# Nanobody variants against a cupin domain

A tyrosine on one strand of the target, a Cupin type-2 domain-containing protein, lies where the binder's CDR1 and CDR3 loops meet. Nearby, a proline and several glutamates face CDR2.

Target sequence: MEPQFVLFDDIRAFDLAPGVSGRPLFGEGAMLNLIEFEPGATVPSHSHEHEQLGMVLRGMQALVVDGVAHELEPFEGYVLPGGVEHSAYCGPEGALVLDVFRPVREDYRERWQVLASA

Starting nanobody: QVQLQESGGGLVQAGGSLRLSCAASGFTGTILIMGWYRQAPGKEREFVAAIYLSGRTNYADSVKGRFTISRDNAKNTVYLQMNSLKPEDTAVYYCAAWILQDGDVNNYWGQGTQVTVSS

Here is the predicted structure of the unmutated complex.
Amino acid sequence: MEPQFVLFDDIRAFDLAPGVSGRPLFGEGAMLNLIEFEPGATVPSHSHEHEQLGMVLRGMQALVVDGVAHELEPFEGYVLPGGVEHSAYCGPEGALVLDVFRPVREDYRERWQVLASA
Amino acid sequence: QVQLQESGGGLVQAGGSLRLSCAASGFTGTILIMGWYRQAPGKEREFVAAIYLSGRTNYADSVKGRFTISRDNAKNTVYLQMNSLKPEDTAVYYCAAWILQDGDVNNYWGQGTQVTVSS
Repeated sequence: MEPQFVLFDDIRAFDLAPGVSGRPLFGEGAMLNLIEFEPGATVPSHSHEHEQLGMVLRGMQALVVDGVAHELEPFEGYVLPGGVEHSAYCGPEGALVLDVFRPVREDYRERWQVLASA
Repeated sequence: QVQLQESGGGLVQAGGSLRLSCAASGFTGTILIMGWYRQAPGKEREFVAAIYLSGRTNYADSVKGRFTISRDNAKNTVYLQMNSLKPEDTAVYYCAAWILQDGDVNNYWGQGTQVTVSS
């Protein structure tokens, strides 16, 4: 794989959930996903095998784990081990969040590539 | 079934005050955020104020310094103290809540309460 240098604004977005979009950057062993939450948007409870790390860049995102909400402000971060069930929401100001997945979310690559062919 | 009941709306002269209340019921989980939105005739609904689970608050610029949001967790009730009211504050005020229930977070809305500010 050759080195890549990008402006995330140039990466095409794809929908993750209603009011939630992502701009992905795919590495070989890991990926970034720059996530934008519209005001008040939520992500339903789910899990995946991938380890998820992240940091809030703007606004407020909360993660719900084991029925407990963890509100995160800009530059606060998190680690979700693989298999941990979680959901997410943001406040009325929306949120911008950077997520890292290890290994690469191949389901996201497939969804993102399908939208490119449309 | 989740219900949000607003009260405290009415007619008030410019410069006056009103206090809105909204009580939440019909849920088994946790209220994460409660807040207020308003919609004036012919305009889109706009954000007014919110209070988070942590107690942090957020206000629209147009109401900062005049409105104060607070809540009583024992009663599942949020309050909006509106001071120095202006004719531009005339709108239907809607209560909103983000509620965690059965592992998911959903948004719920009240039916609205009319606030009319006369000059």

All structures and outcomes here come from computation, and none is measured in the laboratory. Residues are numbered sequentially along each chain, not by an antibody scheme. Each variant is compared with the template, the best design so far, which is initially the starting nanobody.

1. What does N107D do in CDR3, where the binder's Asn107 hydrogen-bonds to the backbone of target Gly40? Result: The variant scores below the template, and no reliable complex is predicted. Aspartate lacks the amide hydrogen that asparagine can donate to a backbone carbonyl, which may account for the drop.

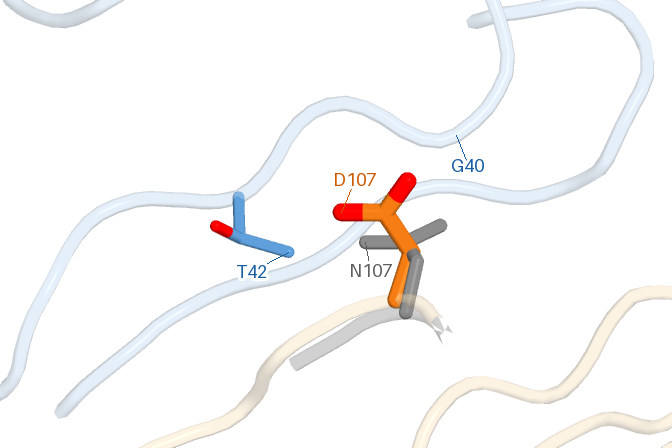
N107D beside target Gly40 and Thr42, with the old side chain in gray, the new one in orange and target residues in blue. Each close-up shows one of several predicted models, with close polar atoms joined by dashes; the text goes by what most predictions agree on, which may be fewer bonds.

2. In CDR2, Arg56 forms salt bridges with target Glu71 and Glu73 and rests against the latter. How does R56Y fare? Result: It ranks lower, with the binder's placement uncertain. Tyrosine offers a ring and a hydroxyl, but this acidic patch probably favors a positive charge.

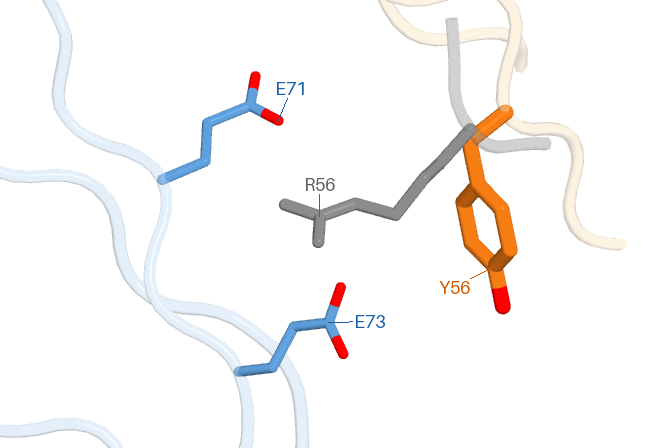
R56Y with target Glu71 and Glu73.

3. Val105 in CDR3 sits against target Thr42 and Tyr89. What follows from V105F? Result: Computed binding goes down, and the new contacts cannot be assigned with confidence. A phenyl ring may be too large for the space that valine occupies.

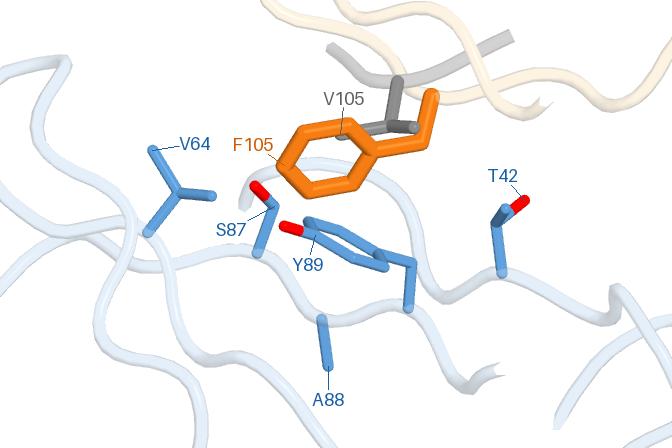
V105F among target Thr42, Val64, Ser87 and Tyr89.

4. What is the effect of L100Y, at a CDR3 leucine that touches target Val64 and Gly67? Result: The variant ranks about level with the template, which stays as it is. Tyr100 touches the same residues, suggesting that either an aliphatic or an aromatic side chain can cover this surface.

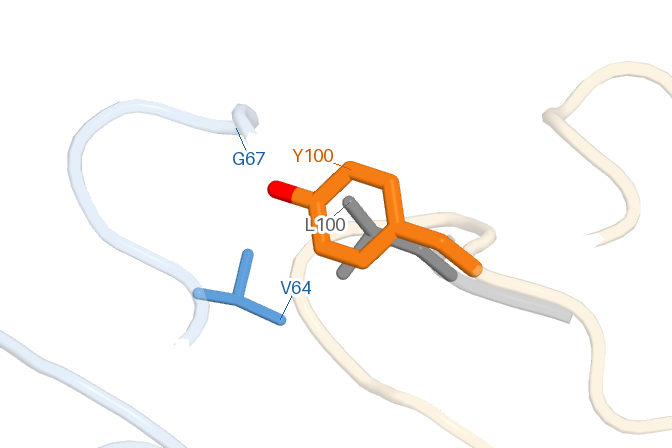
L100Y next to target Val64 and Gly67.

5. How does R56N compare, replacing the binder arginine paired with target Glu71 and Glu73? Result: It comes out behind in the prediction, without a dependable binding geometry. Asparagine is polar but short and neutral, so it probably cannot stand in for the salt bridges.

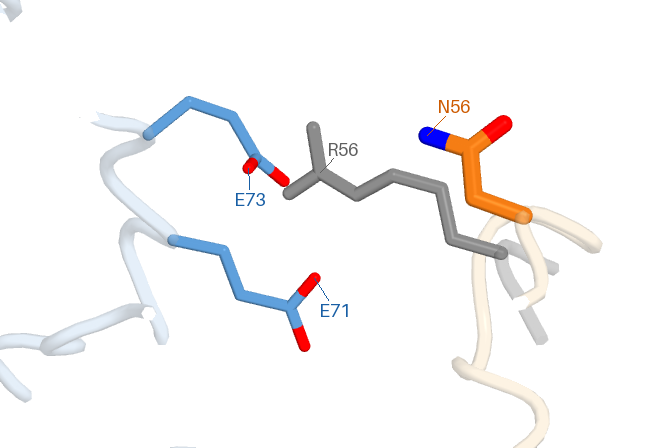
R56N near target Glu71 and Glu73.

6. What happens when V105L lengthens the binder side chain that meets target Thr42 and Tyr89? Result: The edit is expected to hurt, and the modelled complex is uncertain. Leucine is hydrophobic too, so the likely difficulty is size or shape, as with phenylalanine.

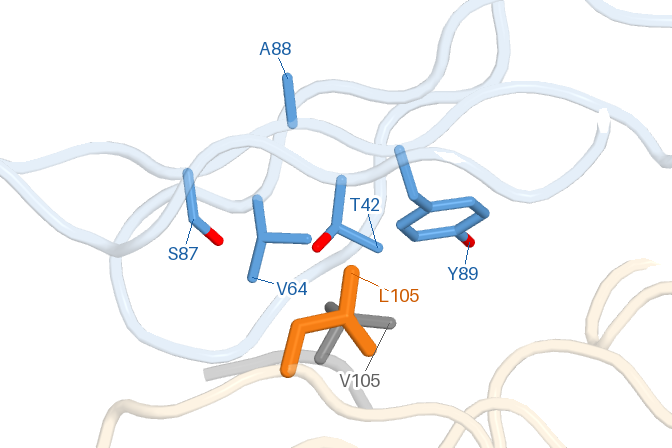
V105L with target Thr42, Val64, Ala88 and Tyr89.

7. Tyr52 in CDR2 lies against target Met60, Gly91 and Pro92 and hydrogen-bonds to Glu93. What does Y52N do? Result: It scores below the template and yields no trustworthy arrangement of the chains. Asparagine probably lacks both the broad surface of the ring and the reach of its hydroxyl.

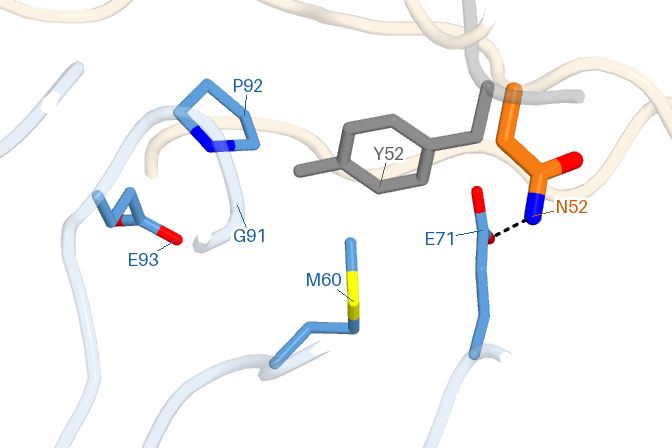
Y52N amid target Met60, Gly91, Pro92 and Glu93.

8. Ile33 in CDR1 leans on target Tyr89. Where does I33S rank? Result: It ranks about the same, and the template keeps isoleucine. Ser33 only grazes target Tyr89 and Pro92. Elsewhere, binder Leu32 gains contact with target Ala69 and binder Tyr37 hydrogen-bonds to the Pro92 backbone, while binder Asn107 loses its bond to target Gly40. These gains and losses may cancel.

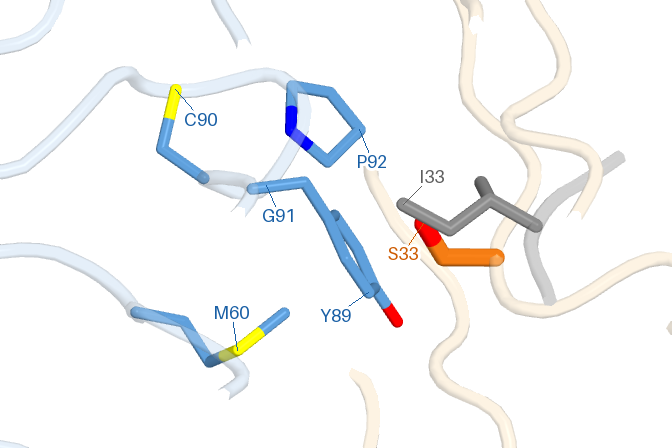
I33S facing target Met60, Tyr89 and Pro92.

9. Ser54 in CDR2 hydrogen-bonds to target Glu71 through both backbone and side chain. What comes of S54M? Result: Computed binding goes down, and the binder cannot be placed reliably. Methionine has no hydroxyl to offer the carboxylate, and its length may also crowd the loop.

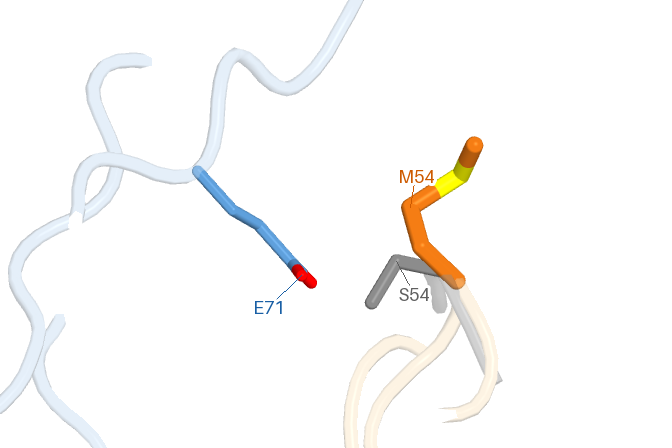
S54M beside target Glu71.

10. What if R56G removes the binder side chain that bridges to target Glu71 and Glu73? Result: The variant ranks lower, with its interface unresolved. Glycine may loosen the loop, but lost charge is the simplest explanation that also covers tyrosine and asparagine here.

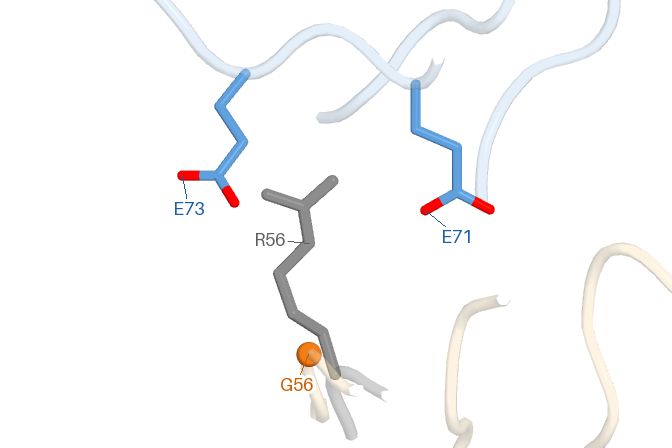
R56G opposite target Glu71 and Glu73.

11. Asn58 in CDR2 hydrogen-bonds to target Glu93. How does N58L fare? Result: It scores far above the template and takes its place. Leu58 rests against Glu93 without the hydrogen bond. Glutamate has a nonpolar stem as well as a charged tip, and covering that stem may be worth more than a bond for which water competes.

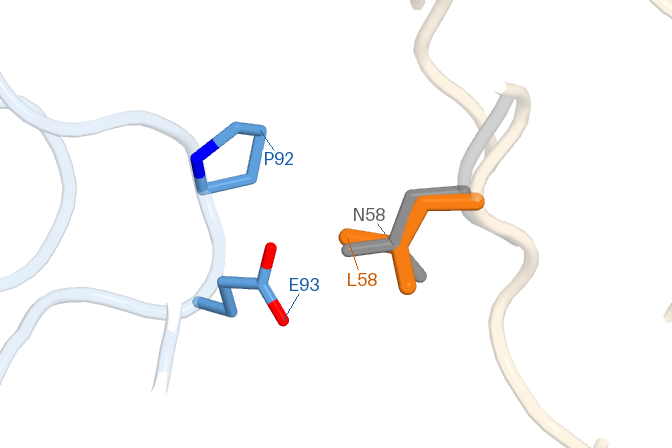
N58L with target Pro92 and Glu93.

12. With Leu58 in place, binder Val105 still touches target Thr42 and Tyr89. What does V105L do in this setting? Result: It comes out far behind in the prediction, again with no reliable complex. The edit in CDR2 apparently does nothing to ease the fit of a larger side chain in this part of CDR3.

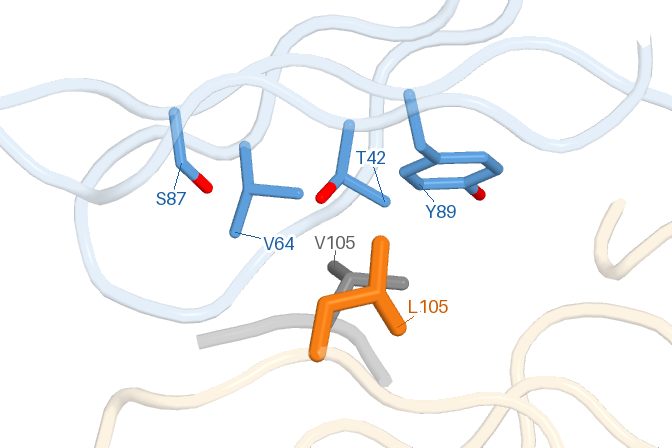
V105L near target Thr42, Val64, Ser87 and Tyr89.

13. Binder Tyr52 now contacts target Met60 and Pro92 and hydrogen-bonds to Glu93. What is the effect of Y52R? Result: The variant ranks lower. Arg52 lies against target Met60 and Glu71 and forms salt bridges with Glu71, Glu73 and Glu93, but it leaves Pro92, and binder Leu53 and Ser54 lose their hydrogen bonds to Glu71. The new charge pairs seem not to repay the contacts they displace.

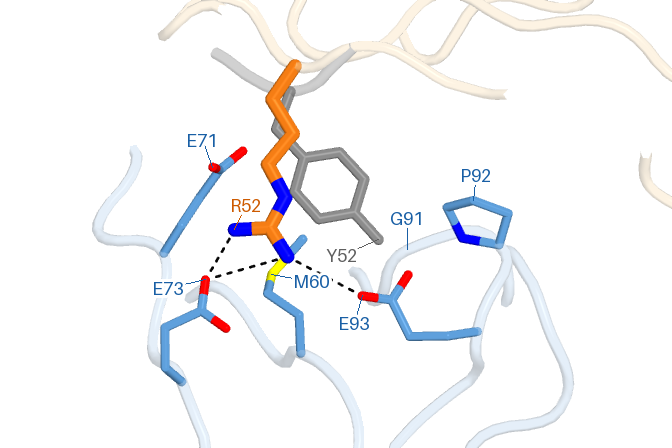
Y52R among target Met60, Glu71, Glu73, Pro92 and Glu93.

14. In the current template, Trp98 of CDR3 touches target Gly40 and Pro92 and hydrogen-bonds to the Cys90 backbone. How does W98L compare? Result: Computed binding goes up, and the edit joins N58L in the template. Leu98 settles against target Tyr89, while binder Val105 loses contact with target Thr42. Leucine may fit beside the tyrosine more easily than the bulky indole does.

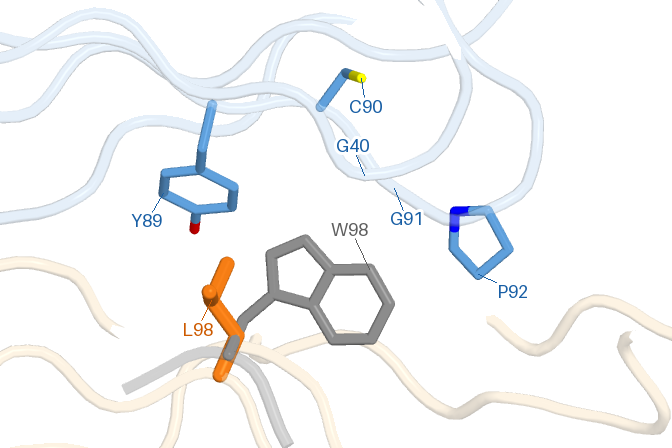
W98L with target Gly40, Tyr89, Cys90 and Pro92.

15. Leu32 in CDR1 also contacts target Tyr89. What follows from L32V? Result: The variant comes out ahead in the prediction and becomes the template. Val32 keeps the contact, and the other changes lie in CDR3. Binder Gly103 gains a backbone hydrogen bond to target Ser87, binder Asp104 bonds to the backbone of target Ser45, and binder Val105 regains target Thr42, while binder Leu100 leaves target Gly67. The smaller valine may let the neighboring loop sit better.

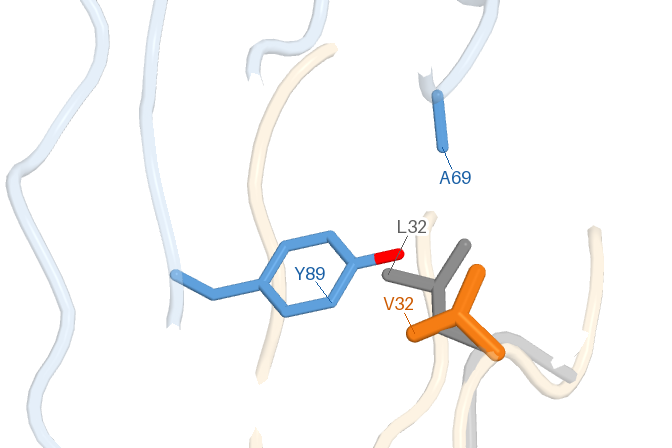
L32V beside target Ala69 and Tyr89.

16. What does L98Y do to the design, given that binder Leu98 rests on target Tyr89? Result: Computed binding is about unchanged, so leucine stays. Tyr98 instead touches target Gly40 and hydrogen-bonds to its backbone. The exchange appears even, suggesting that tryptophan's drawback here is its size or shape more than its aromatic character.

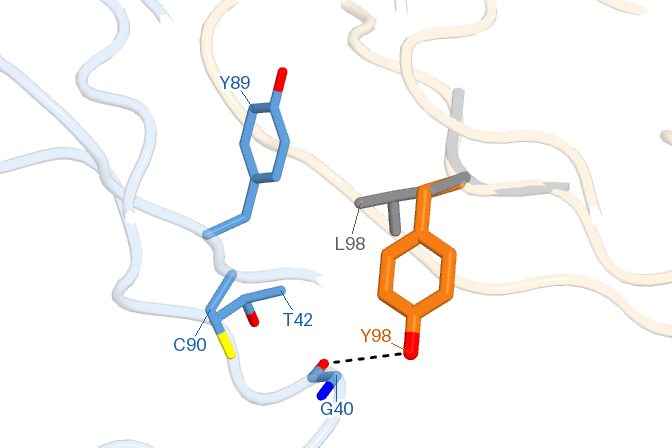
L98Y among target Gly40, Thr42, Tyr89 and Cys90.

17. Leu53 in CDR2 makes a backbone hydrogen bond to target Glu71. Where does L53W rank? Result: It ranks lower than the template. Trp53 keeps the same bond, so the contacts do not explain the difference.

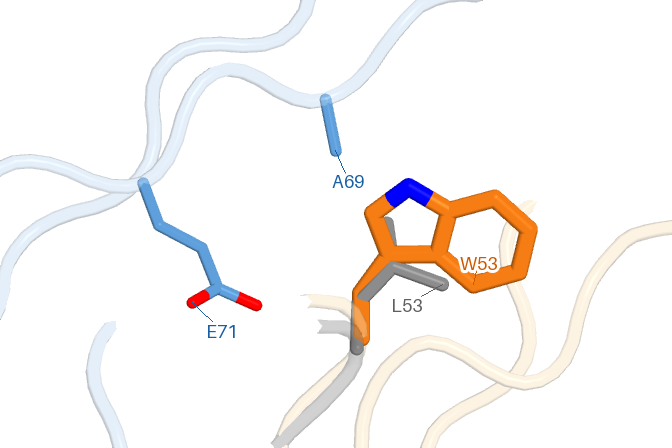
L53W next to target Ala69 and Glu71.

18. How does L53R fare at the same binder leucine, with its backbone bond to target Glu71? Result: The edit is expected to hurt. Arg53 keeps that bond and adds one to the backbone of target Ala69, so the contacts again leave the drop unexplained. Tryptophan and arginine are both larger than leucine, and bulk may be unwelcome here.

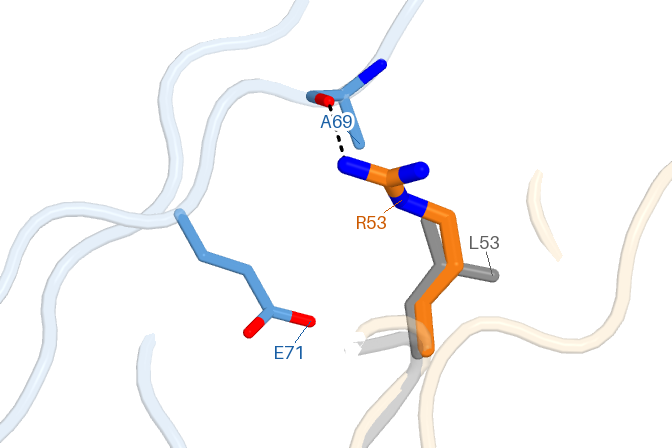
L53R with target Ala69 and Glu71.

The best design overall is variant 15, which carries L32V, N58L and W98L. It ranks far higher than the starting nanobody, and its interface is predicted with confidence.

Final sequence: QVQLQESGGGLVQAGGSLRLSCAASGFTGTIVIMGWYRQAPGKEREFVAAIYLSGRTLYADSVKGRFTISRDNAKNTVYLQMNSLKPEDTAVYYCAALILQDGDVNNYWGQGTQVTVSS

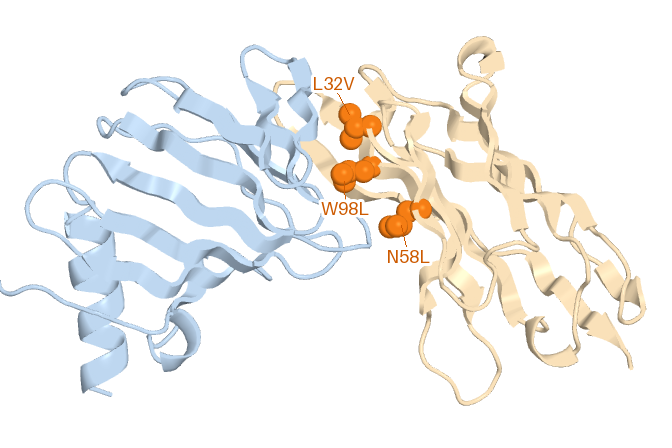
The whole final complex, with the target in pale blue, the binder in pale orange and the side chains changed by L32V, N58L and W98L as orange spheres.

What does this target want from a binder? Around target Tyr89, the predictions favor hydrophobic side chains of modest size: binder Val32, Leu98 and Val105. Position 105 appears tight, since leucine and phenylalanine both rank lower. There is more freedom nearby, where serine at 33 or tyrosine at 98 or 100 makes little computed difference.

Around target Pro92 and the glutamates, the predictions favor nonpolar cover combined with well-placed polar groups. Leucine at binder position 58 brings the largest predicted gain and, in the final model, joins binder Phe47, Ala50 and Tyr52 against the proline. Position 52 does best with tyrosine's ring and hydroxyl, and 54 with a small hydrogen-bond donor for target Glu71. Position 56 does best with arginine, whose salt bridge in the final model is to target Glu93.

The predictions argue against extra bulk at binder positions 53, 54 and 105, tryptophan at 98, a neutral residue at 56 and aspartate at 107. They also caution against judging an edit by its new polar contacts alone: arginine at 52 or 53 adds such contacts and still scores below the template.